Scientist: The target is a copG-family ribbon-helix-helix protein from Xenorhabdus.

Target sequence: MTQDKHVRRSRLPRGMASKNPVMMRLSDDEYEELNVIAIRESRSMSSMARIIYLNAVKIALDGHVRCSNLPRRDRSKNKLVAMRLSNVELAELYLIAEREDRPISNMARILYLSSVENFR

Starting nanobody, numbered sequentially: QVQLQESGGGLVQPGGSLRLSCAASGSISSFYTVGWYRQPPGKQREWVATINRKGETAYADSVKGRFAISRDNAKNTVYLQMNDLKPEDTAVYYCNARSSTRESWGQGTQVTVSS

The two are predicted to dock like this:
């Protein structure tokens, strides 16, 4: 059946797909929420995380990141999720991270969290 | 559909400079980002530099301080100024423009750094 209106992750140039793992740490609750969404959308957690993350990137490229007040410290942030980003997607993350003066993994988590409610 | 055409590549000695151009067939201001990527011989394509509509830039560590990306909206062109070139910079250089609905790649221009 037809998939829901999630952000379509596009085809990479044939034969030149470059996979760049970007790791982010989620709390137990955040991780379980991602798992629920991923199951609903019939996707792996990594694929679903990337879709949610990319939805936020579009907004962030045109302006400031709106999730600057998200909890920075969570003692239960011990669940790792990897997203595989193309070279172009990784470049966009570096641009946003440089602008926001943040490490790339921290920036990735902030972007992901800013968009996850749109997928609930 | 916007088409991109790279130019300015060539053969240069180590320590030399080149300026690459990426000319667009339409307005480059409609894209979130325009970037340069390169594919060294026998290797995968890798990111080099990116510029957004506000003129903010980011660079791969390997080129930071030596390369500078800039844009000229009047000419619908993005430039990559490459200074202090090294043999490791030898690659085909590609331009990419990306928005929420579109992505365009150029055909590439060869840069060879050899003594």
């Amino acid at each position: 059946m037809t998939q829901d209106k999630h952000v379509r992750r596009s085809r990479l140039p044939r034969g030149m797909a470059s996979k760049n793992p970007v790791m982010m740490r989620l709390s137990d609750d955040e991780y379980e929420e991602l798992n629920v969404i991923a199951i609903r959308e019939s996707r792996s957690m990594s694929s679903m995380a990337r879709i949610i993350y990319l939805n936020a990137v579009k907004i962030a490229l045109d302006g400031h990141v709106r999730c600057s007040n998200l909890p920075r410290r969570d003692r239960s942030k011990n669940k790792l999720v990897a997203m595989r980003l193309s070279n172009v997607e990784l470049a966009e993350l570096y641009l946003i991270a440089e602008r926001e003066d943040r490490p790339i993994s921290n920036m990735a988590r902030i972007l992901y969290l800013s968009s996850v409610e749109n997928f609930r | 559909q916007v088409q991109l055409q790279e130019s300015g590549g060539g053969l240069v000695q180590p320590g030399g400079s080149l300026r690459l151009s990426c000319a667009a067939s339409g307005s480059i201001s409609s894209f979130y980002t325009v970037g340069w990527y390169r594919q060294p011989p026998g290797k995968q394509r890798e990111w080099v530099a990116t510029i957004n509509r506000k003129g903010e830039t980011a660079y791969a560590d390997s080129v930071k301080g030596r390369f500078a990306i800039s844009r000229d909206n009047a000419k619908n062109t993005v430039y990559l100024q490459m200074n202090d070139l090294k043999p490791e910079d030898t690659a085909v250089y590609y331009c990419n423009a990306r928005s929420s609905t579109r992505e365009s790649w150029g055909q590439g221009t060869q840069v060879t750094v050899s003594s």

Colleague: All structures here are predicted, and every verdict on binding is computed from them rather than measured.

Scientist: What does p.Arg98Asn do in the nanobody's CDR3?

Colleague: The variant is expected to be a much weaker binder. Arg98 lies against target Val88 and forms a salt bridge with Glu92, whereas with asparagine no reliable pose emerges. A short, neutral side chain probably cannot replace that reach and charge.

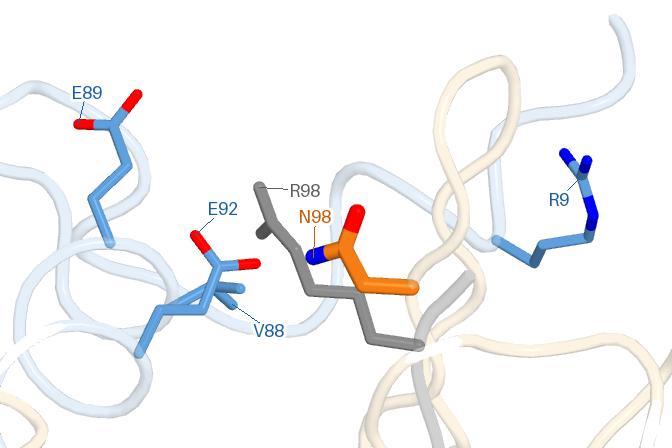
p.Arg98Asn near target Val88, Glu89 and Glu92, with the old side chain gray, the new one orange and target residues blue. Only one of the repeated predictions is pictured each time, with dashes for its possible hydrogen bonds; some don't hold up in repeat predictions, and the text doesn't count them.

Scientist: And p.Tyr32Gln, in CDR1?

Colleague: That is a better predicted binder and becomes the reference. Tyrosine rests on target Lys58, Leu61 and Asp62, which glutamine only grazes. Elsewhere, binder Ala58 gains contact with target Tyr94, while binder Tyr37 loses target Ala91. These contacts don't readily explain the gain.

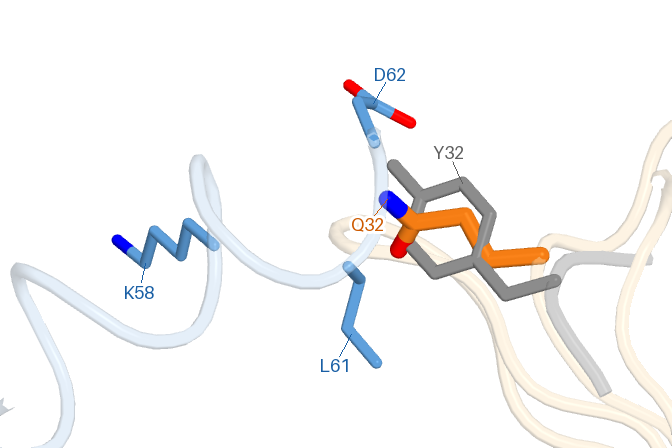
p.Tyr32Gln beside target Lys58, Leu61 and Asp62.

Scientist: With Gln32 in place, what about p.Glu56Ile in CDR2 plus p.Asn96Arg in CDR3?

Colleague: We should expect a far weaker binder. In the reference, Glu56 leans on target Arg99 and Asn96 brushes target Val88. The variant has no dependable pose, and either substitution could be responsible.

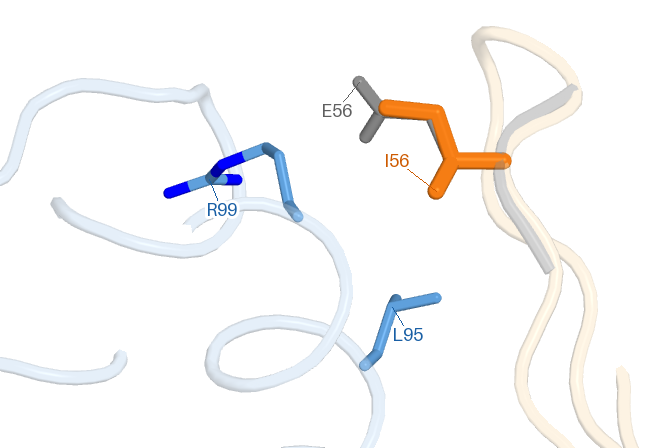
p.Glu56Ile near target Leu95 and Arg99, with the variant laid onto the earlier pose.

Scientist: How does p.Thr50Asn fare in CDR2?

Colleague: Predicted binding is about the same, so the reference stays. Threonine skims target Ala91 and Leu95, while asparagine packs against both and hydrogen-bonds to the Ala91 backbone. Binder Thr33 and Ser100 also gain contacts. Burying a polar amide may cost what the new interactions earn.

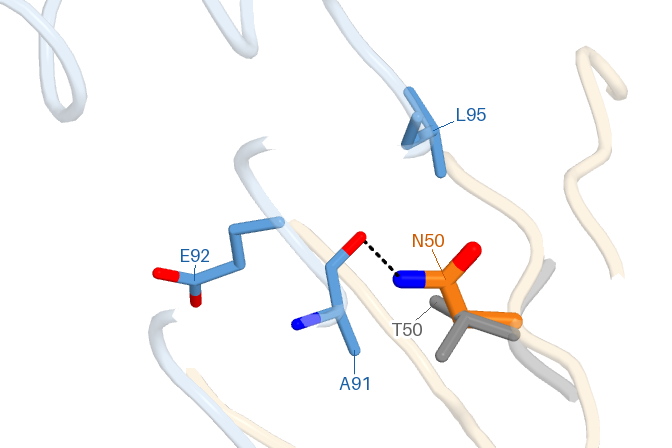
p.Thr50Asn with target Ala91, Glu92 and Leu95.

Scientist: Suppose the step combines p.Thr33Val in CDR1 and p.Ala58Ile in CDR2.

Colleague: The result is a much poorer predicted binder, with no trustworthy pose. Thr33 sits at the edge of target Leu61, Glu92 and Leu95, and Ala58 fits against target Tyr94 and Leu95. Losing the hydroxyl might matter, or isoleucine might crowd the helix; this step cannot separate them.

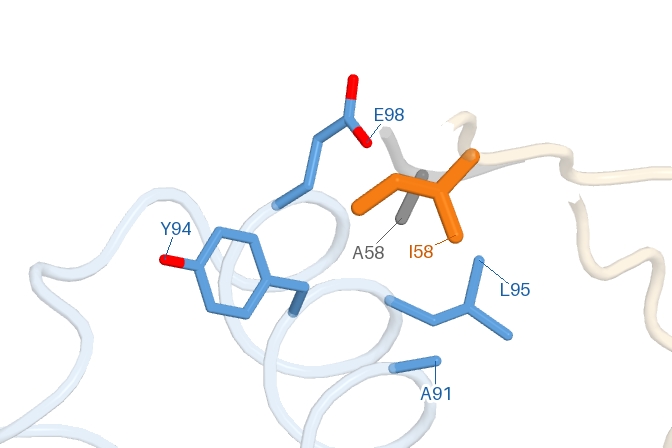
p.Ala58Ile near target Ala91, Tyr94, Leu95 and Glu98.

Scientist: What happens with p.Asn96Gly and p.Arg98Lys?

Colleague: This is also expected to be a far weaker binder, and it cannot be placed with confidence. Lysine keeps the charge that Arg98 offers target Glu92 but lacks its broad guanidinium group. Glycine, replacing a residue that hardly reaches target Val88, could also loosen the base of CDR3.

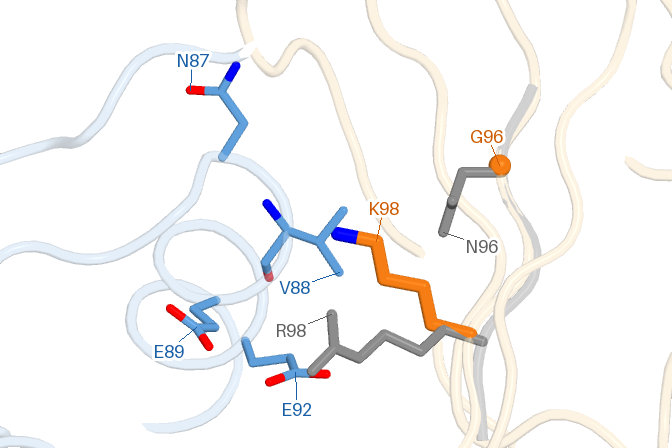
p.Arg98Lys and p.Asn96Gly near target Asn87, Val88, Glu89 and Glu92, with the variant laid onto the earlier pose.

Scientist: And p.Glu56Asp together with p.Asn96Lys?

Colleague: They give a poorer predicted binder, which docks differently. Position 56 leaves target Arg99 and only grazes Leu95. Lys96 trades a faint contact with target Val88 for a salt bridge to Glu98, but that apparently doesn't make up for the original arrangement.

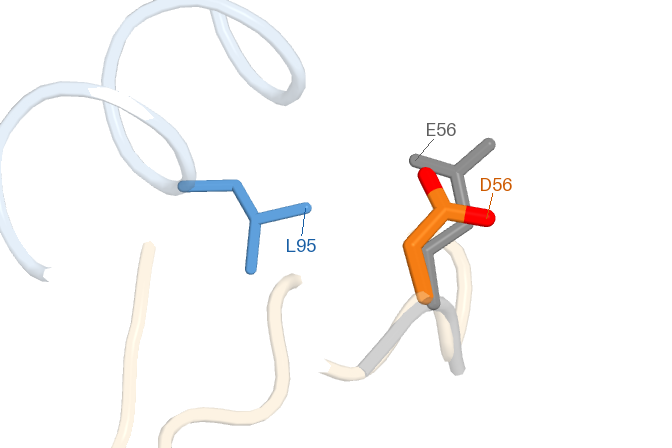
p.Glu56Asp near target Leu95, with the old binder laid onto the new pose.

Scientist: What about p.Thr33Glu alone?

Colleague: It is expected to be a much weaker binder, and no convincing pose appears. Threonine lies near target Leu61, Glu92 and Leu95, so glutamate would plausibly put a longer, charged side chain beside two leucines and a like charge.

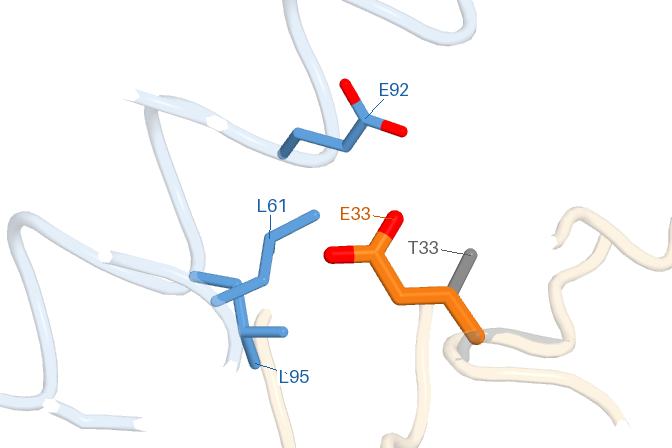
p.Thr33Glu near target Leu61, Glu92 and Leu95, with the variant laid onto the earlier pose.

Scientist: How does p.Arg98Tyr compare with the reference?

Colleague: It is a poorer predicted binder. The ring keeps contact with target Val88, but the Glu92 salt bridge disappears and the pose shifts. Although binder Thr50 now meets target Leu95, packing seems an inadequate substitute for arginine's interactions.

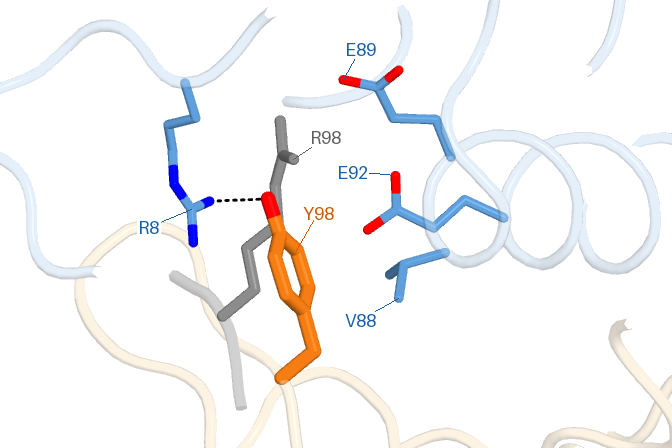
p.Arg98Tyr with target Arg8, Val88, Glu89 and Glu92.

Scientist: What comes of p.Asn52Asp and p.Glu56Asn, both in CDR2?

Colleague: The pair is expected to make a stronger binder, and both carry forward into the reference. Position 52 still rests on target Leu95, and position 56 on target Arg99. In effect a negative charge moves along the loop, but the unchanged contacts reveal neither why that helps nor which substitution matters.

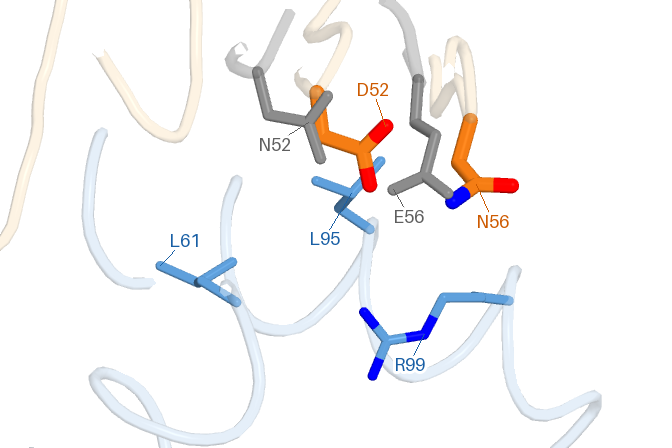
p.Glu56Asn and p.Asn52Asp with target Leu61, Leu95 and Arg99.

Scientist: From there, what about p.Gln32Leu with p.Lys54Gln in CDR2?

Colleague: Predicted binding is essentially unchanged, so neither is kept. In the current reference, Gln32 packs against target Leu61 and hydrogen-bonds to Asp62 and the Lys58 backbone. Leucine gives up those bonds and lies against Leu61 and Asp62. Position 54 stays peripheral, near target Asp62. Binder Thr33 gains packing on target Leu61 and a hydrogen bond to Glu92, which may offset the loss.

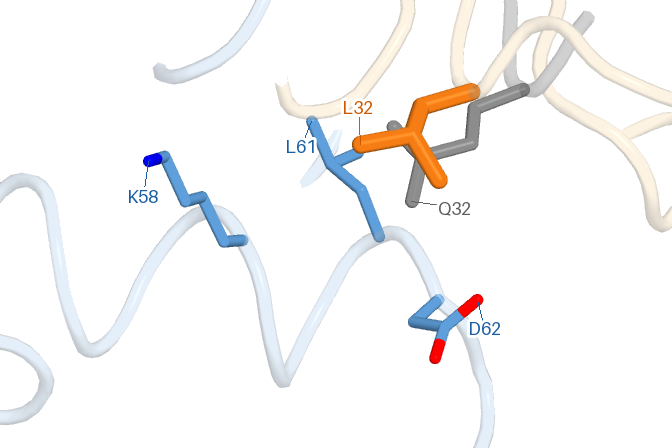
p.Gln32Leu beside target Lys58, Leu61 and Asp62.

Scientist: And p.Thr57Arg in CDR2 with p.Arg98Pro?

Colleague: That makes a far poorer predicted binder. Position 57 only skims target Leu95 and Glu98 either way. Proline touches target Val88 but cannot pair with Glu92. The pose shifts, and binder Arg53 loses its salt bridge to target Asp62, while binder Trp105 leaves Val88. Proline is the likelier cause, though it isn't isolated.

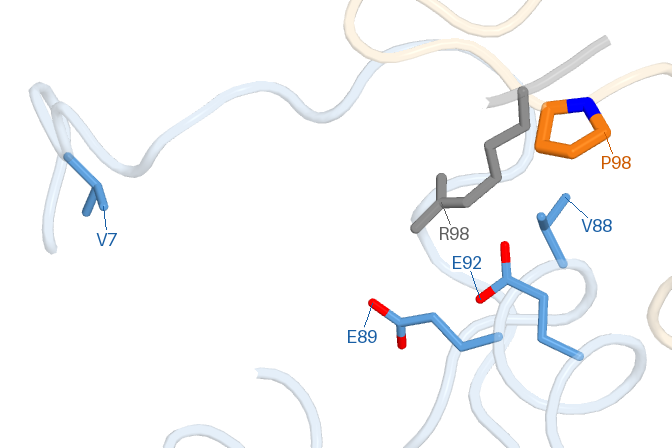
p.Arg98Pro with target Val7, Val88, Glu89 and Glu92.

Scientist: What if p.Arg98Lys comes with p.Glu103Tyr, also in CDR3?

Colleague: A much weaker binder is expected. Lysine keeps the salt bridge to target Glu92 but loses the packing on Val88. Tyr103 now packs there, where glutamate barely reached, and the pose shifts. Charge alone may be insufficient at position 98, though tyrosine could share the blame.

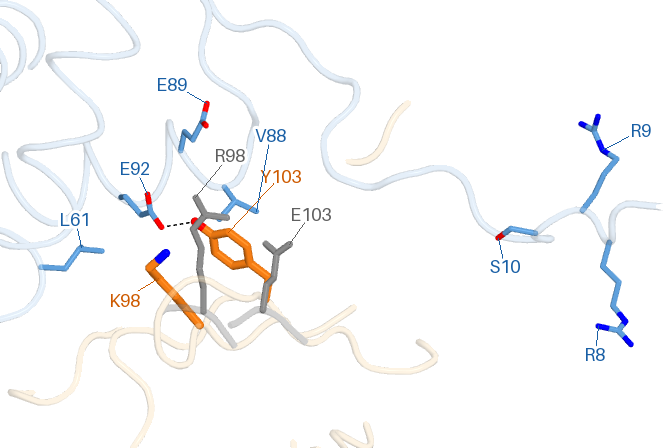
p.Arg98Lys and p.Glu103Tyr with target residues including Val88, Glu89 and Glu92.

Scientist: How about p.Arg98Leu and, further along CDR3, p.Ser100Glu?

Colleague: The variant is a much poorer predicted binder and adopts a different pose. Leucine contacts target Asn87 and Val88, with no salt bridge to Glu92. Position 100 leaves target Lys58 and just brushes Val88. Removing a positive charge and adding a negative one probably suits this acidic patch badly.

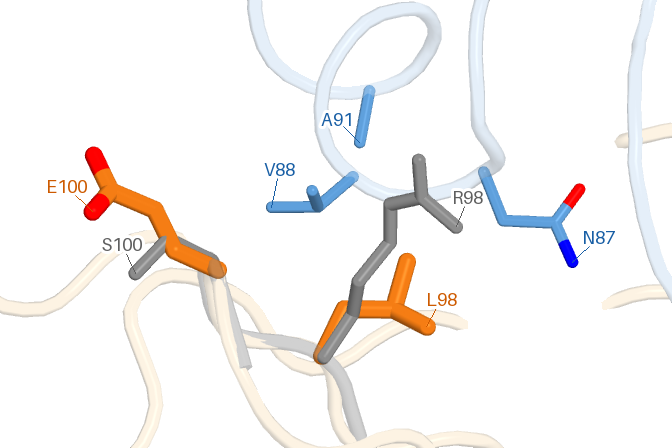
p.Arg98Leu and p.Ser100Glu near target Asn87, Val88 and Ala91, with the old binder laid onto the new pose.

Scientist: What do p.Thr50Val and p.Thr57Ser give?

Colleague: A better predicted binder, which becomes the reference. Valine packs against target Ala91 and Leu95, which threonine only grazed, and Ser57 retains just a faint contact with target Glu98. As the pose shifts, binder Thr33 settles against target Leu61 and Glu92 and hydrogen-bonds to the latter, while binder Arg98 stops packing on Glu92. Swapping a hydroxyl for a methyl plausibly suits this nonpolar spot, but neither substitution can take sole credit.

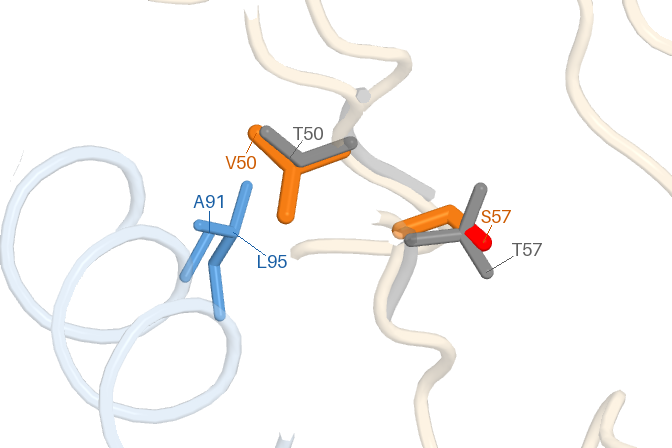
p.Thr50Val and p.Thr57Ser with target Ala91 and Leu95.

Scientist: And p.Val50His on that reference?

Colleague: It is expected to be a far weaker binder, without a reliable pose. The ring is probably too bulky for the space against target Ala91 and Leu95, which accommodates valine, threonine and asparagine.

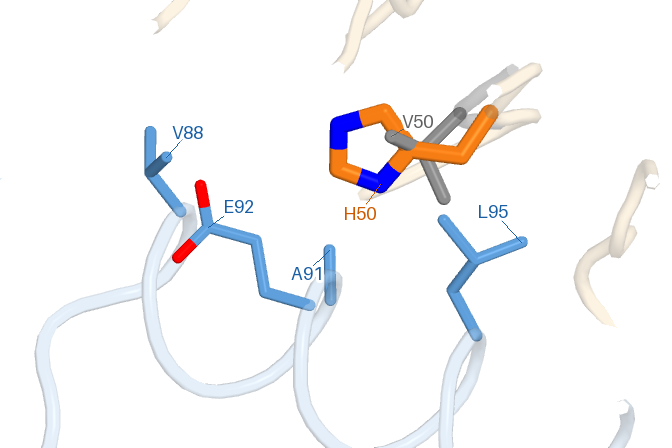
p.Val50His near target Val88, Ala91, Glu92 and Leu95.

Scientist: Which design comes out best overall?

Colleague: The one carrying p.Tyr32Gln, p.Thr50Val, p.Asn52Asp, p.Glu56Asn and p.Thr57Ser. It is a far better predicted binder than the start, with a confidently modelled interface.

Its sequence: QVQLQESGGGLVQPGGSLRLSCAASGSISSFQTVGWYRQPPGKQREWVAVIDRKGNSAYADSVKGRFAISRDNAKNTVYLQMNDLKPEDTAVYYCNARSSTRESWGQGTQVTVSS

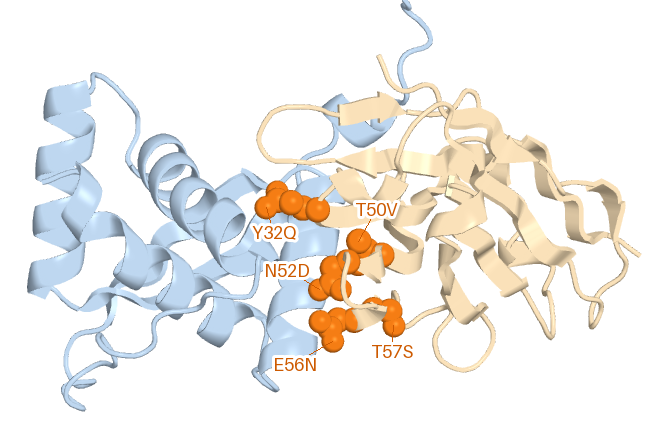
The whole final complex, with the target pale blue, the binder pale orange and side chains that differ from the start as orange spheres.

Scientist: So what does this target want from a binder?

Colleague: The predictions favor nonpolar packing along the target helix from Asn87 to Arg99, with polar partners for the nearby acids. The nanobody's framework supplies much of that packing: Tyr37, Trp47 and Trp105 together cover target Val88, Ala91 and Tyr94. Small side chains fit beside them, with binder Val50 against target Ala91 and Leu95, and binder Ala58 against Tyr94 and Leu95.

Binder Arg98 has the clearest support. In the final model it packs on target Val88 and forms salt bridges with Glu89 and Glu92, and every variant replacing it is a poorer predicted binder. Binder Thr33 offers Glu92 a small hydrogen-bonding partner. At the neighboring target helix, binder Gln32 hydrogen-bonds to Asp62 and the Lys58 backbone, and binder Arg53 pairs with Asp62. Binder Asp52 and Asn56, against target Leu95 and Arg99, are favored as a pair.

The predictions argue against replacing Arg98, putting glutamate at 33 or placing a bulky ring at 50. Changes at binder position 96 and isoleucine at 58 also look risky, though they appear only alongside other substitutions.